Interviewer: What surface of the target are we looking at?

Designer: A patch of strands, loops and helical stretches on a DUF3221 domain-containing protein from Bacillaceae, mixing charged side chains with tyrosines and small residues. The binder is a nanobody. All structures, and all verdicts on binding, are computed rather than measured.

Interviewer: The target sequence is: MRKMILLMTSISIFLVSCSGTKSFEGRISDIKKGYFEVDCSKEVLKDEKNSETAGYPCTVKLTDQTVFTDNHGKKLKARHFTTGLDIKVVLADRKKISKSKESRTVDASEIVLLN

The starting nanobody is: QVQLVESGGGLVQAGGSLRLSCAASGRDDPFVVMGWFRQAPGKEREIVGAIIWLKGSTYYADSVRGRVTISRDYAQNTVYLQMNSLKPEDTAVYYCAASDYPGDDGYYRPEDYAYWGQGTQVTVSS

Predicted starting complex, target first:
Amino acid sequence: MRKMILLMTSISIFLVSCSGTKSFEGRISDIKKGYFEVDCSKEVLKDEKNSETAGYPCTVKLTDQTVFTDNHGKKLKARHFTTGLDIKVVLADRKKISKSKESRTVDASEIVLLN
Amino acid sequence: QVQLVESGGGLVQAGGSLRLSCAASGRDDPFVVMGWFRQAPGKEREIVGAIIWLKGSTYYADSVRGRVTISRDYAQNTVYLQMNSLKPEDTAVYYCAASDYPGDDGYYRPEDYAYWGQGTQVTVSS
């Protein structure tokens, strides 16, 4: 009984602790008031073999807590970001990003310029 | 309240050309895929072609390959179907459709599309 409880606890901890991502990389496809549209196909399709063609946009919401940096940690402003740039999106909360539209809408805590 | 509104249908002589438009409204965020379907009287609805909105990549049914071109106006949230060398067998109601989740390989299946226009009639006379 005690060994079964420990095994069940280990399975539960593993499933909870492995859910979602803290960040993803993508290219800015559009900039709108209050959010970036970012191509997140790489993250959406990361577990798929030979995924070749789908373009999955993420809606990356910018909040008053969102910070902007370059890849050396230097502080930037939102105006430094334009369509076509490669960025890292650091999520406000860990989230599983999948094919569903709801899963592809996220809040950013940080936007990192990668180019 | 997403709306897809087709326009540009009508009567055209065989060998002619026609351009259909589909304007999307009711949301600002993009779809994953937009497609054109058609249904002739007494037949099942079939894919004509599709465009992956973010990438601009296009796919066409074999029956129309080489005669149609799908394009988009990203800023106007509009997709187009240019049809050339029209034949009487192209006579059908043409539907615009859109999806946020086309499935693994499902861009050709009508059941994978969540949003549909009312359709526009294309009639090709001999």

Numbering is sequential along each chain, without an antibody scheme. Do Asp29Glu and Val33Ala, in the binding loop CDR1, make the association less stable?

Designer: The starting design has no reliably placed complex, so its contacts are unknown. Yes, association is predicted to become less stable. This candidate cannot be placed reliably either, leaving the cause open.

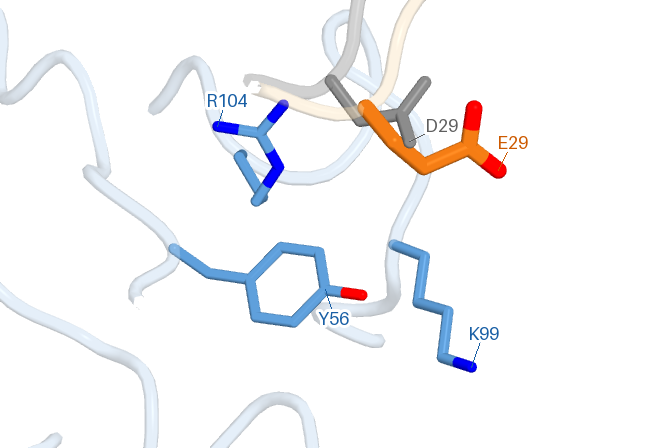
Asp29Glu near target Tyr56, Lys99 and Arg104, with the old binder overlaid on the new pose, old side chain gray, new orange and target residues blue. Dashes in these pictures mark polar contacts in a single prediction; the text counts only contacts that most of the models share.

Interviewer: Does Ile52Leu with Tyr59Phe, in CDR2, gain or lose affinity?

Designer: Neither; predicted affinity is conserved. Moving a branch and removing a hydroxyl leave the pose uncertain, and the start remains the running best.

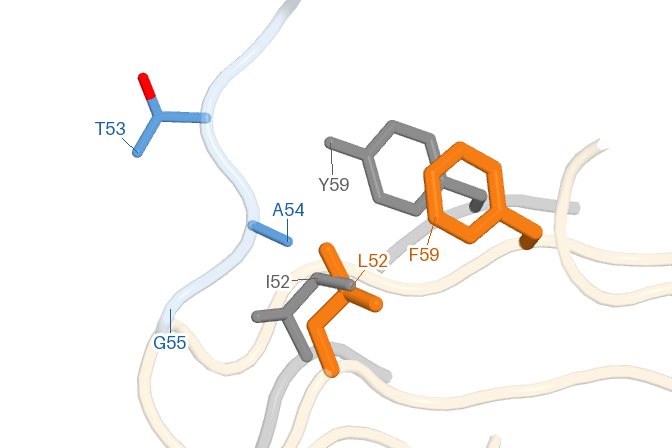
Ile52Leu and Tyr59Phe with target Thr53, Ala54 and Gly55.

Interviewer: How would you tag Arg27Tyr with Asp28Ser, in CDR1: better, worse or tie?

Designer: Worse, as modelled. Two charges disappear, but there are no dependable contacts to explain the loss.

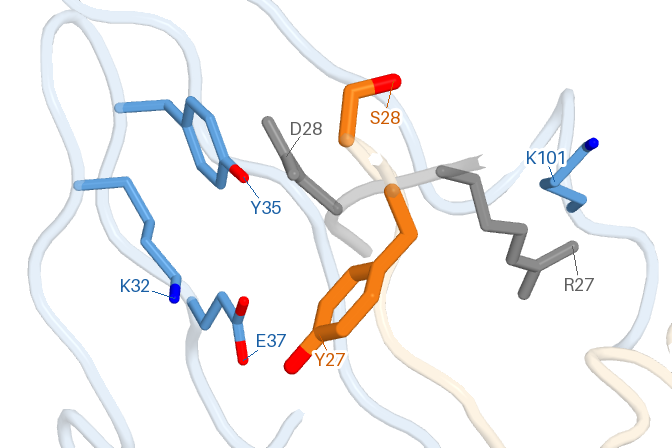
Arg27Tyr and Asp28Ser with target Lys32, Tyr35, Glu37 and Lys101.

Interviewer: Should Leu54Phe, in CDR2, bind worse than the running best?

Designer: Yes, it is expected to. An aromatic ring may fit poorly here, though the pose is too doubtful to say.

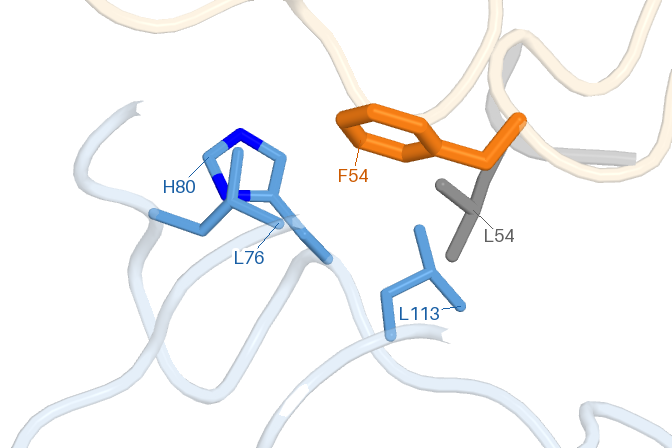
Leu54Phe near target Leu76, His80 and Leu113, with the old binder overlaid on the new pose.

Interviewer: Do Asp28Ile and Pro30Asn, in CDR1, destabilize the association?

Designer: Yes, computed stability falls. The loop gives up a charge and a rigid proline, but the unsettled pose offers no explanation.

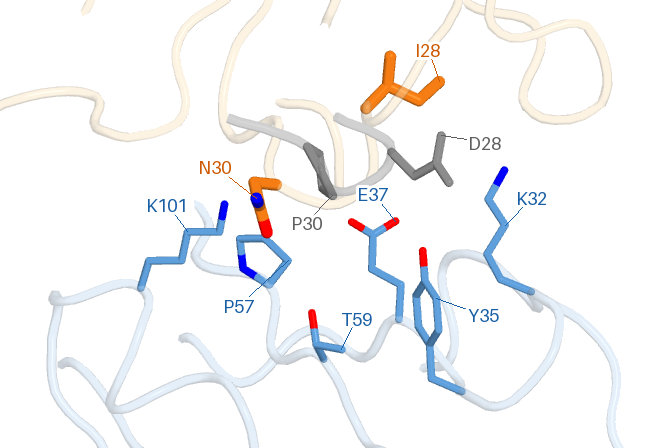
Asp28Ile and Pro30Asn with target Lys32, Tyr35, Glu37 and Pro57.

Interviewer: Is affinity gained or lost with Asp28Thr and Ile52Leu?

Designer: It is predicted to be lost, again without a trustworthy pose. Ile52Leu was part of an earlier tie, which casts suspicion on Asp28Thr without isolating it.

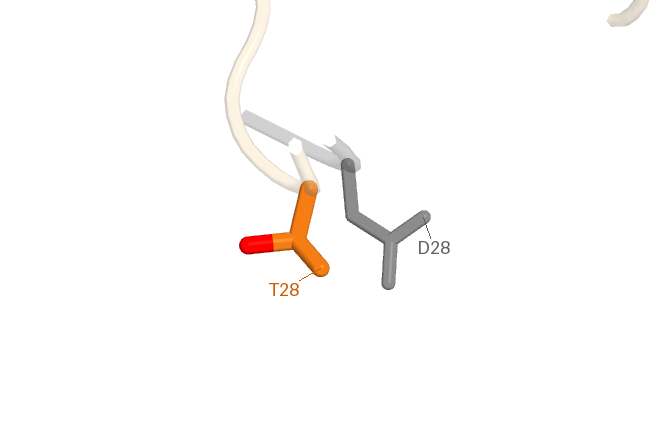
Asp28Thr, with the old binder overlaid on the new pose and no target residue close enough to draw.

Interviewer: Better, worse or tie for Leu54Ile in CDR2 with Asp104Gly in CDR3?

Designer: Better, by prediction, and both swaps enter the running best. A credible pose emerges, with binder Ile54 resting against target Ser29, Asp39, Gly55, Tyr56 and Pro57. Binder Gly104 makes no lasting contact. Isoleucine's shape may suit that patch, and glycine may free CDR3, but this candidate cannot separate the two.

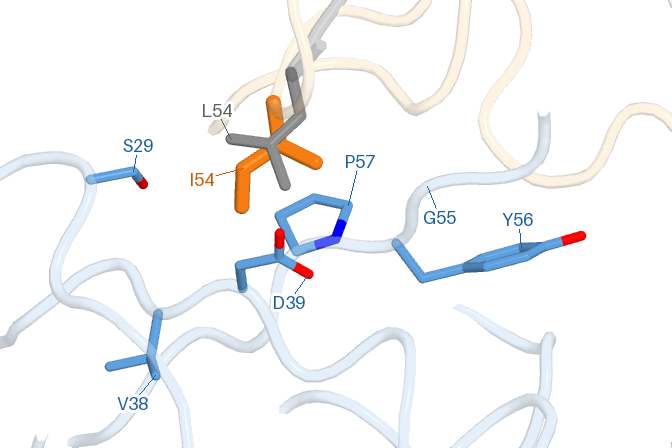
Leu54Ile with target Ser29, Asp39, Gly55, Tyr56 and Pro57.

Interviewer: Should Lys55His with Tyr107Thr bind worse than the running best?

Designer: Lys55, in CDR2, forms a salt bridge with target Asp39 and lies against Gly55, while Tyr107, in CDR3, grazes target Thr53 and Ala54. Yes, predicted binding is far worse, and the pose becomes uncertain. Histidine is shorter and mostly neutral, so losing the bridge is a plausible cause, though the other swap may contribute.

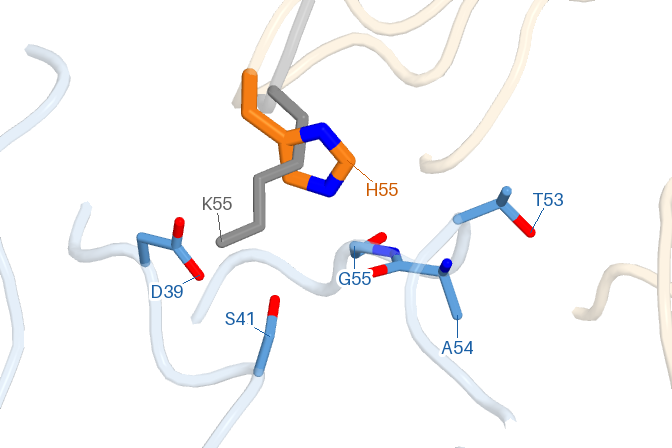
Lys55His overlaid on the earlier pose, near target Asp39, Thr53, Ala54 and Gly55.

Interviewer: Do Asp28Tyr and Ile54Thr make the complex less stable?

Designer: Binder Asp28 only brushes target Lys32 and Tyr35, while Ile54 covers the patch around target Pro57. Yes, the modelled complex is far less stable, with no dependable pose. A smaller, polar threonine may fill that patch poorly, but the new tyrosine could also be responsible.

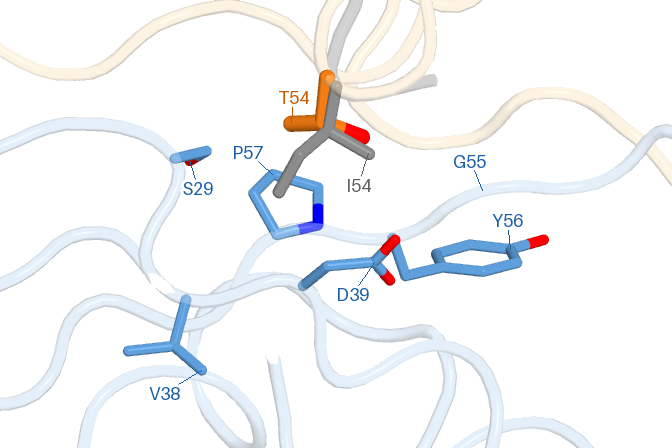
Ile54Thr overlaid on the earlier pose, near target Ser29, Asp39, Tyr56 and Pro57.

Interviewer: Does Asp29His with Pro102Leu gain or lose affinity?

Designer: Binder Asp29 forms a salt bridge with target Lys101, and Pro102, in CDR3, skims target Tyr56. Predicted affinity is conserved, so neither swap is kept. His29 lies against target Pro57, Thr59 and Lys101 and hydrogen-bonds to Arg104, while Leu102 meets target Ala54. These contacts may just offset the lost bridge.

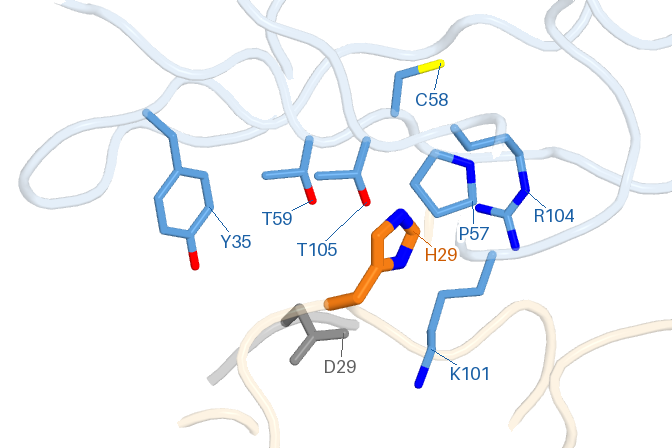
Asp29His with target Pro57, Thr59, Lys101 and Arg104.

Interviewer: Which tag fits Tyr101Gly, in CDR3: better, worse or tie?

Designer: The tyrosine leans on target Lys99. The prediction is better, making this the running best. Gly101 has no persistent target contact, so contacts do not explain the gain. Perhaps less bulk or a more flexible backbone lets the loop settle.

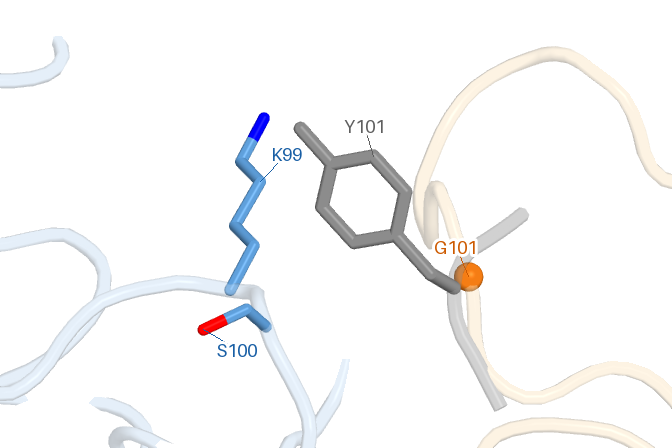
Tyr101Gly with target Lys99 and Ser100.

Interviewer: Would you expect worse binding from Asp29Gln with Pro30Ala?

Designer: Binder Asp29 pairs with target Lys101, and Pro30 sits against target Glu37 and Pro57. No, predicted binding is better, and both swaps are carried forward. Gln29 hydrogen-bonds to target Thr59, Arg104 and Thr105 and touches Lys101, while Ala30 keeps proline's partners.

Elsewhere, binder Asp28 takes over the bridge to target Lys101, and binder Arg27 no longer crowds that like charge. Binder Tyr59 and Tyr74 gain hydrogen bonds to the target's Thr53 backbone and Ser29, respectively. Asp28 loses a backbone hydrogen bond to target Tyr35, and Ile54 loses touch with target Glu37. The benefit may come from this broader rearrangement.

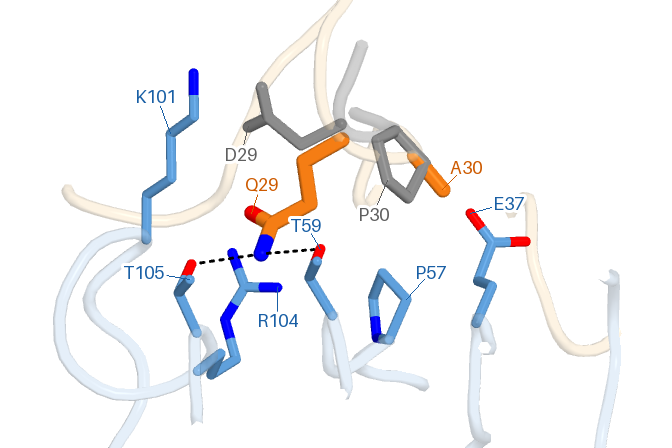
Asp29Gln and Pro30Ala with target Glu37, Pro57, Thr59, Lys101 and Arg104.

Interviewer: Does Asp105Ser, in CDR3, make the association less stable?

Designer: The aspartate has no consistent target partner. Yes, computed association is far less stable. Serine finds no partner either, but binder Gln29 loses target Thr59, Lys101 and Arg104, while binder Asp28 gains a backbone hydrogen bond to Lys101. The negative charge may help position the binder from a distance.

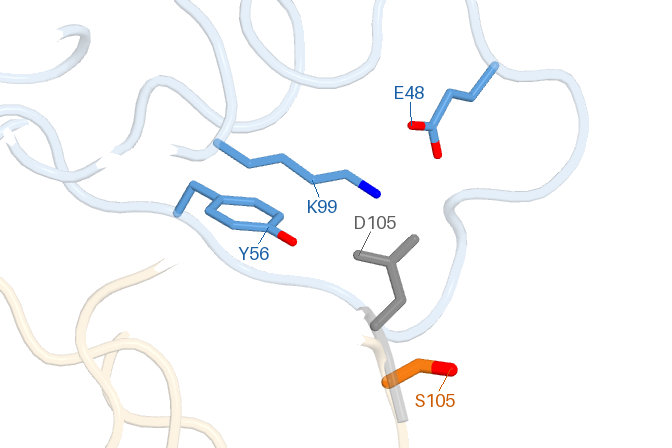
Asp105Ser with target Glu48, Tyr56 and Lys99.

Interviewer: Does Gly104Asp, restoring the starting residue, gain or lose affinity?

Designer: The glycine has no regular contact with the target. The candidate loses a great deal of predicted affinity. Aspartate adds no stable contact, and Gln29 loses the same partners, although binder Asp28 and Ala30 pick up contacts with target Lys101. This isolates glycine's value in the running best, probably a matter of loop shape.

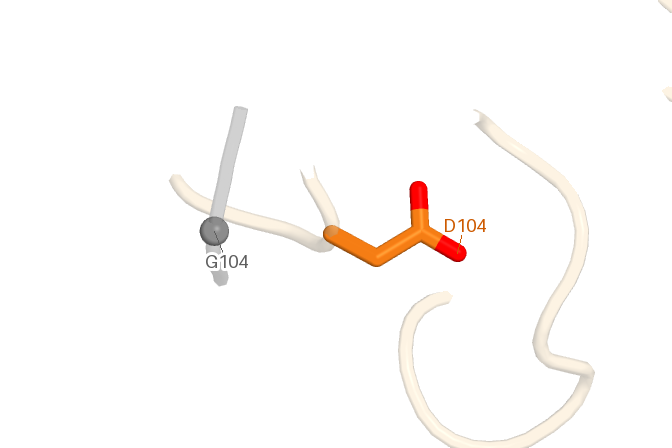
Gly104Asp, with no target residue close enough to draw.

Interviewer: And Gly104Asp together with Asp105Ser: better, worse or tie?

Designer: Neither old residue holds on to the target. Far worse, as modelled. Neither new residue engages it, and the binder adopts a different pose. Net charge is unchanged, suggesting that charge alone is not enough in this loop.

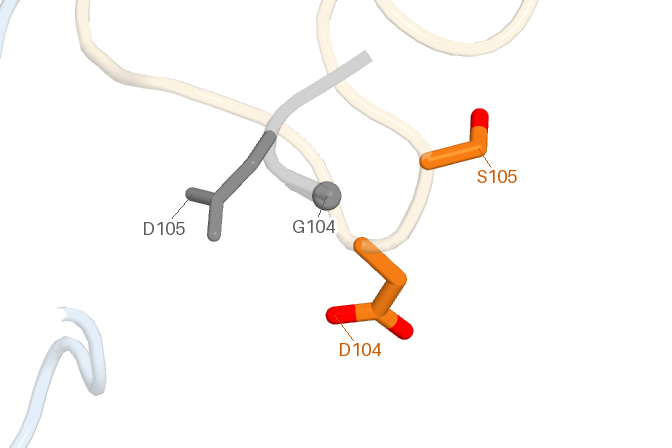
Gly104Asp and Asp105Ser, with the old binder overlaid on the new pose and no target residue close enough to draw.

Interviewer: Should Asp105Glu with Tyr107Ser bind worse than the running best?

Designer: Neither old residue steadily touches the target at this stage. No, it is predicted to bind better, and both swaps stay. Glu105 forms a salt bridge with target Lys99 and both rests on and hydrogen-bonds to Tyr56, despite the nearby negative charge of target Glu48. Ser107 makes no lasting contact.

Binder Lys55 gains hydrogen bonds to the target backbone at Glu52 and Ala54, and Asp28 regains its backbone bond to target Tyr35. Gln29 loses its bonds to target Thr59 and Arg104, and Ile54 leaves target Tyr56. Glutamate's longer reach plausibly helps, but the swaps are not tested apart.

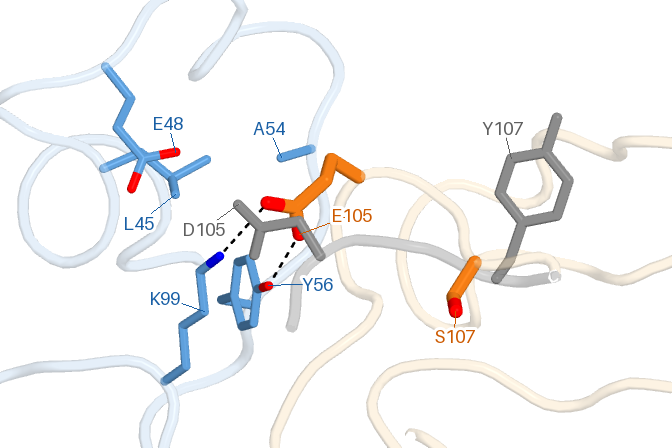
Asp105Glu and Tyr107Ser near target Glu48, Tyr56 and Lys99, with the old binder overlaid on the new pose.

Interviewer: Which design is best overall?

Designer: That candidate, which has a confidently modelled interface and is predicted to bind far better than the start. It carries Asp29Gln, Pro30Ala, Leu54Ile, Tyr101Gly, Asp104Gly, Asp105Glu and Tyr107Ser.

Its sequence is: QVQLVESGGGLVQAGGSLRLSCAASGRDQAFVVMGWFRQAPGKEREIVGAIIWIKGSTYYADSVRGRVTISRDYAQNTVYLQMNSLKPEDTAVYYCAASDGPGGEGSYRPEDYAYWGQGTQVTVSS

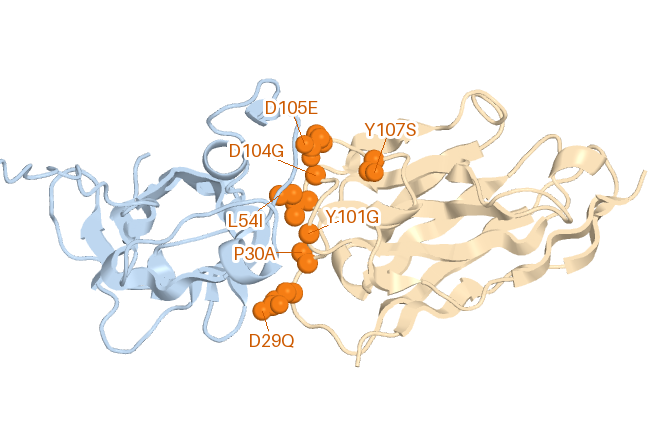
The final complex, with the target pale blue, the binder pale orange and side chains that differ from the start as orange spheres.

Interviewer: So what does this target want from a binder?

Designer: The predictions favor nonpolar packing around target Gly55, Tyr56 and Pro57, supplied by binder Ala30, Val32, Ile52 and Ile54. Around that they favor complementary charges: binder Asp28 with target Lys32, Lys55 with target Asp39, Asp100 with target Lys101, and Glu105 with target Lys99. Binder position 29 can be neutral, with glutamine against target Thr59.

In CDR3 they favor glycine at 101 and 104 and an acid at 105, with the final backbone at 103 and 104 hydrogen-bonding to the target's Gly55–Tyr56 stretch. They argue against phenylalanine at binder position 54, aspartate at 104 and serine at 105. Replacing Asp28 or Lys55, or putting threonine at 54, also looks unfavorable, though that evidence comes only from paired swaps.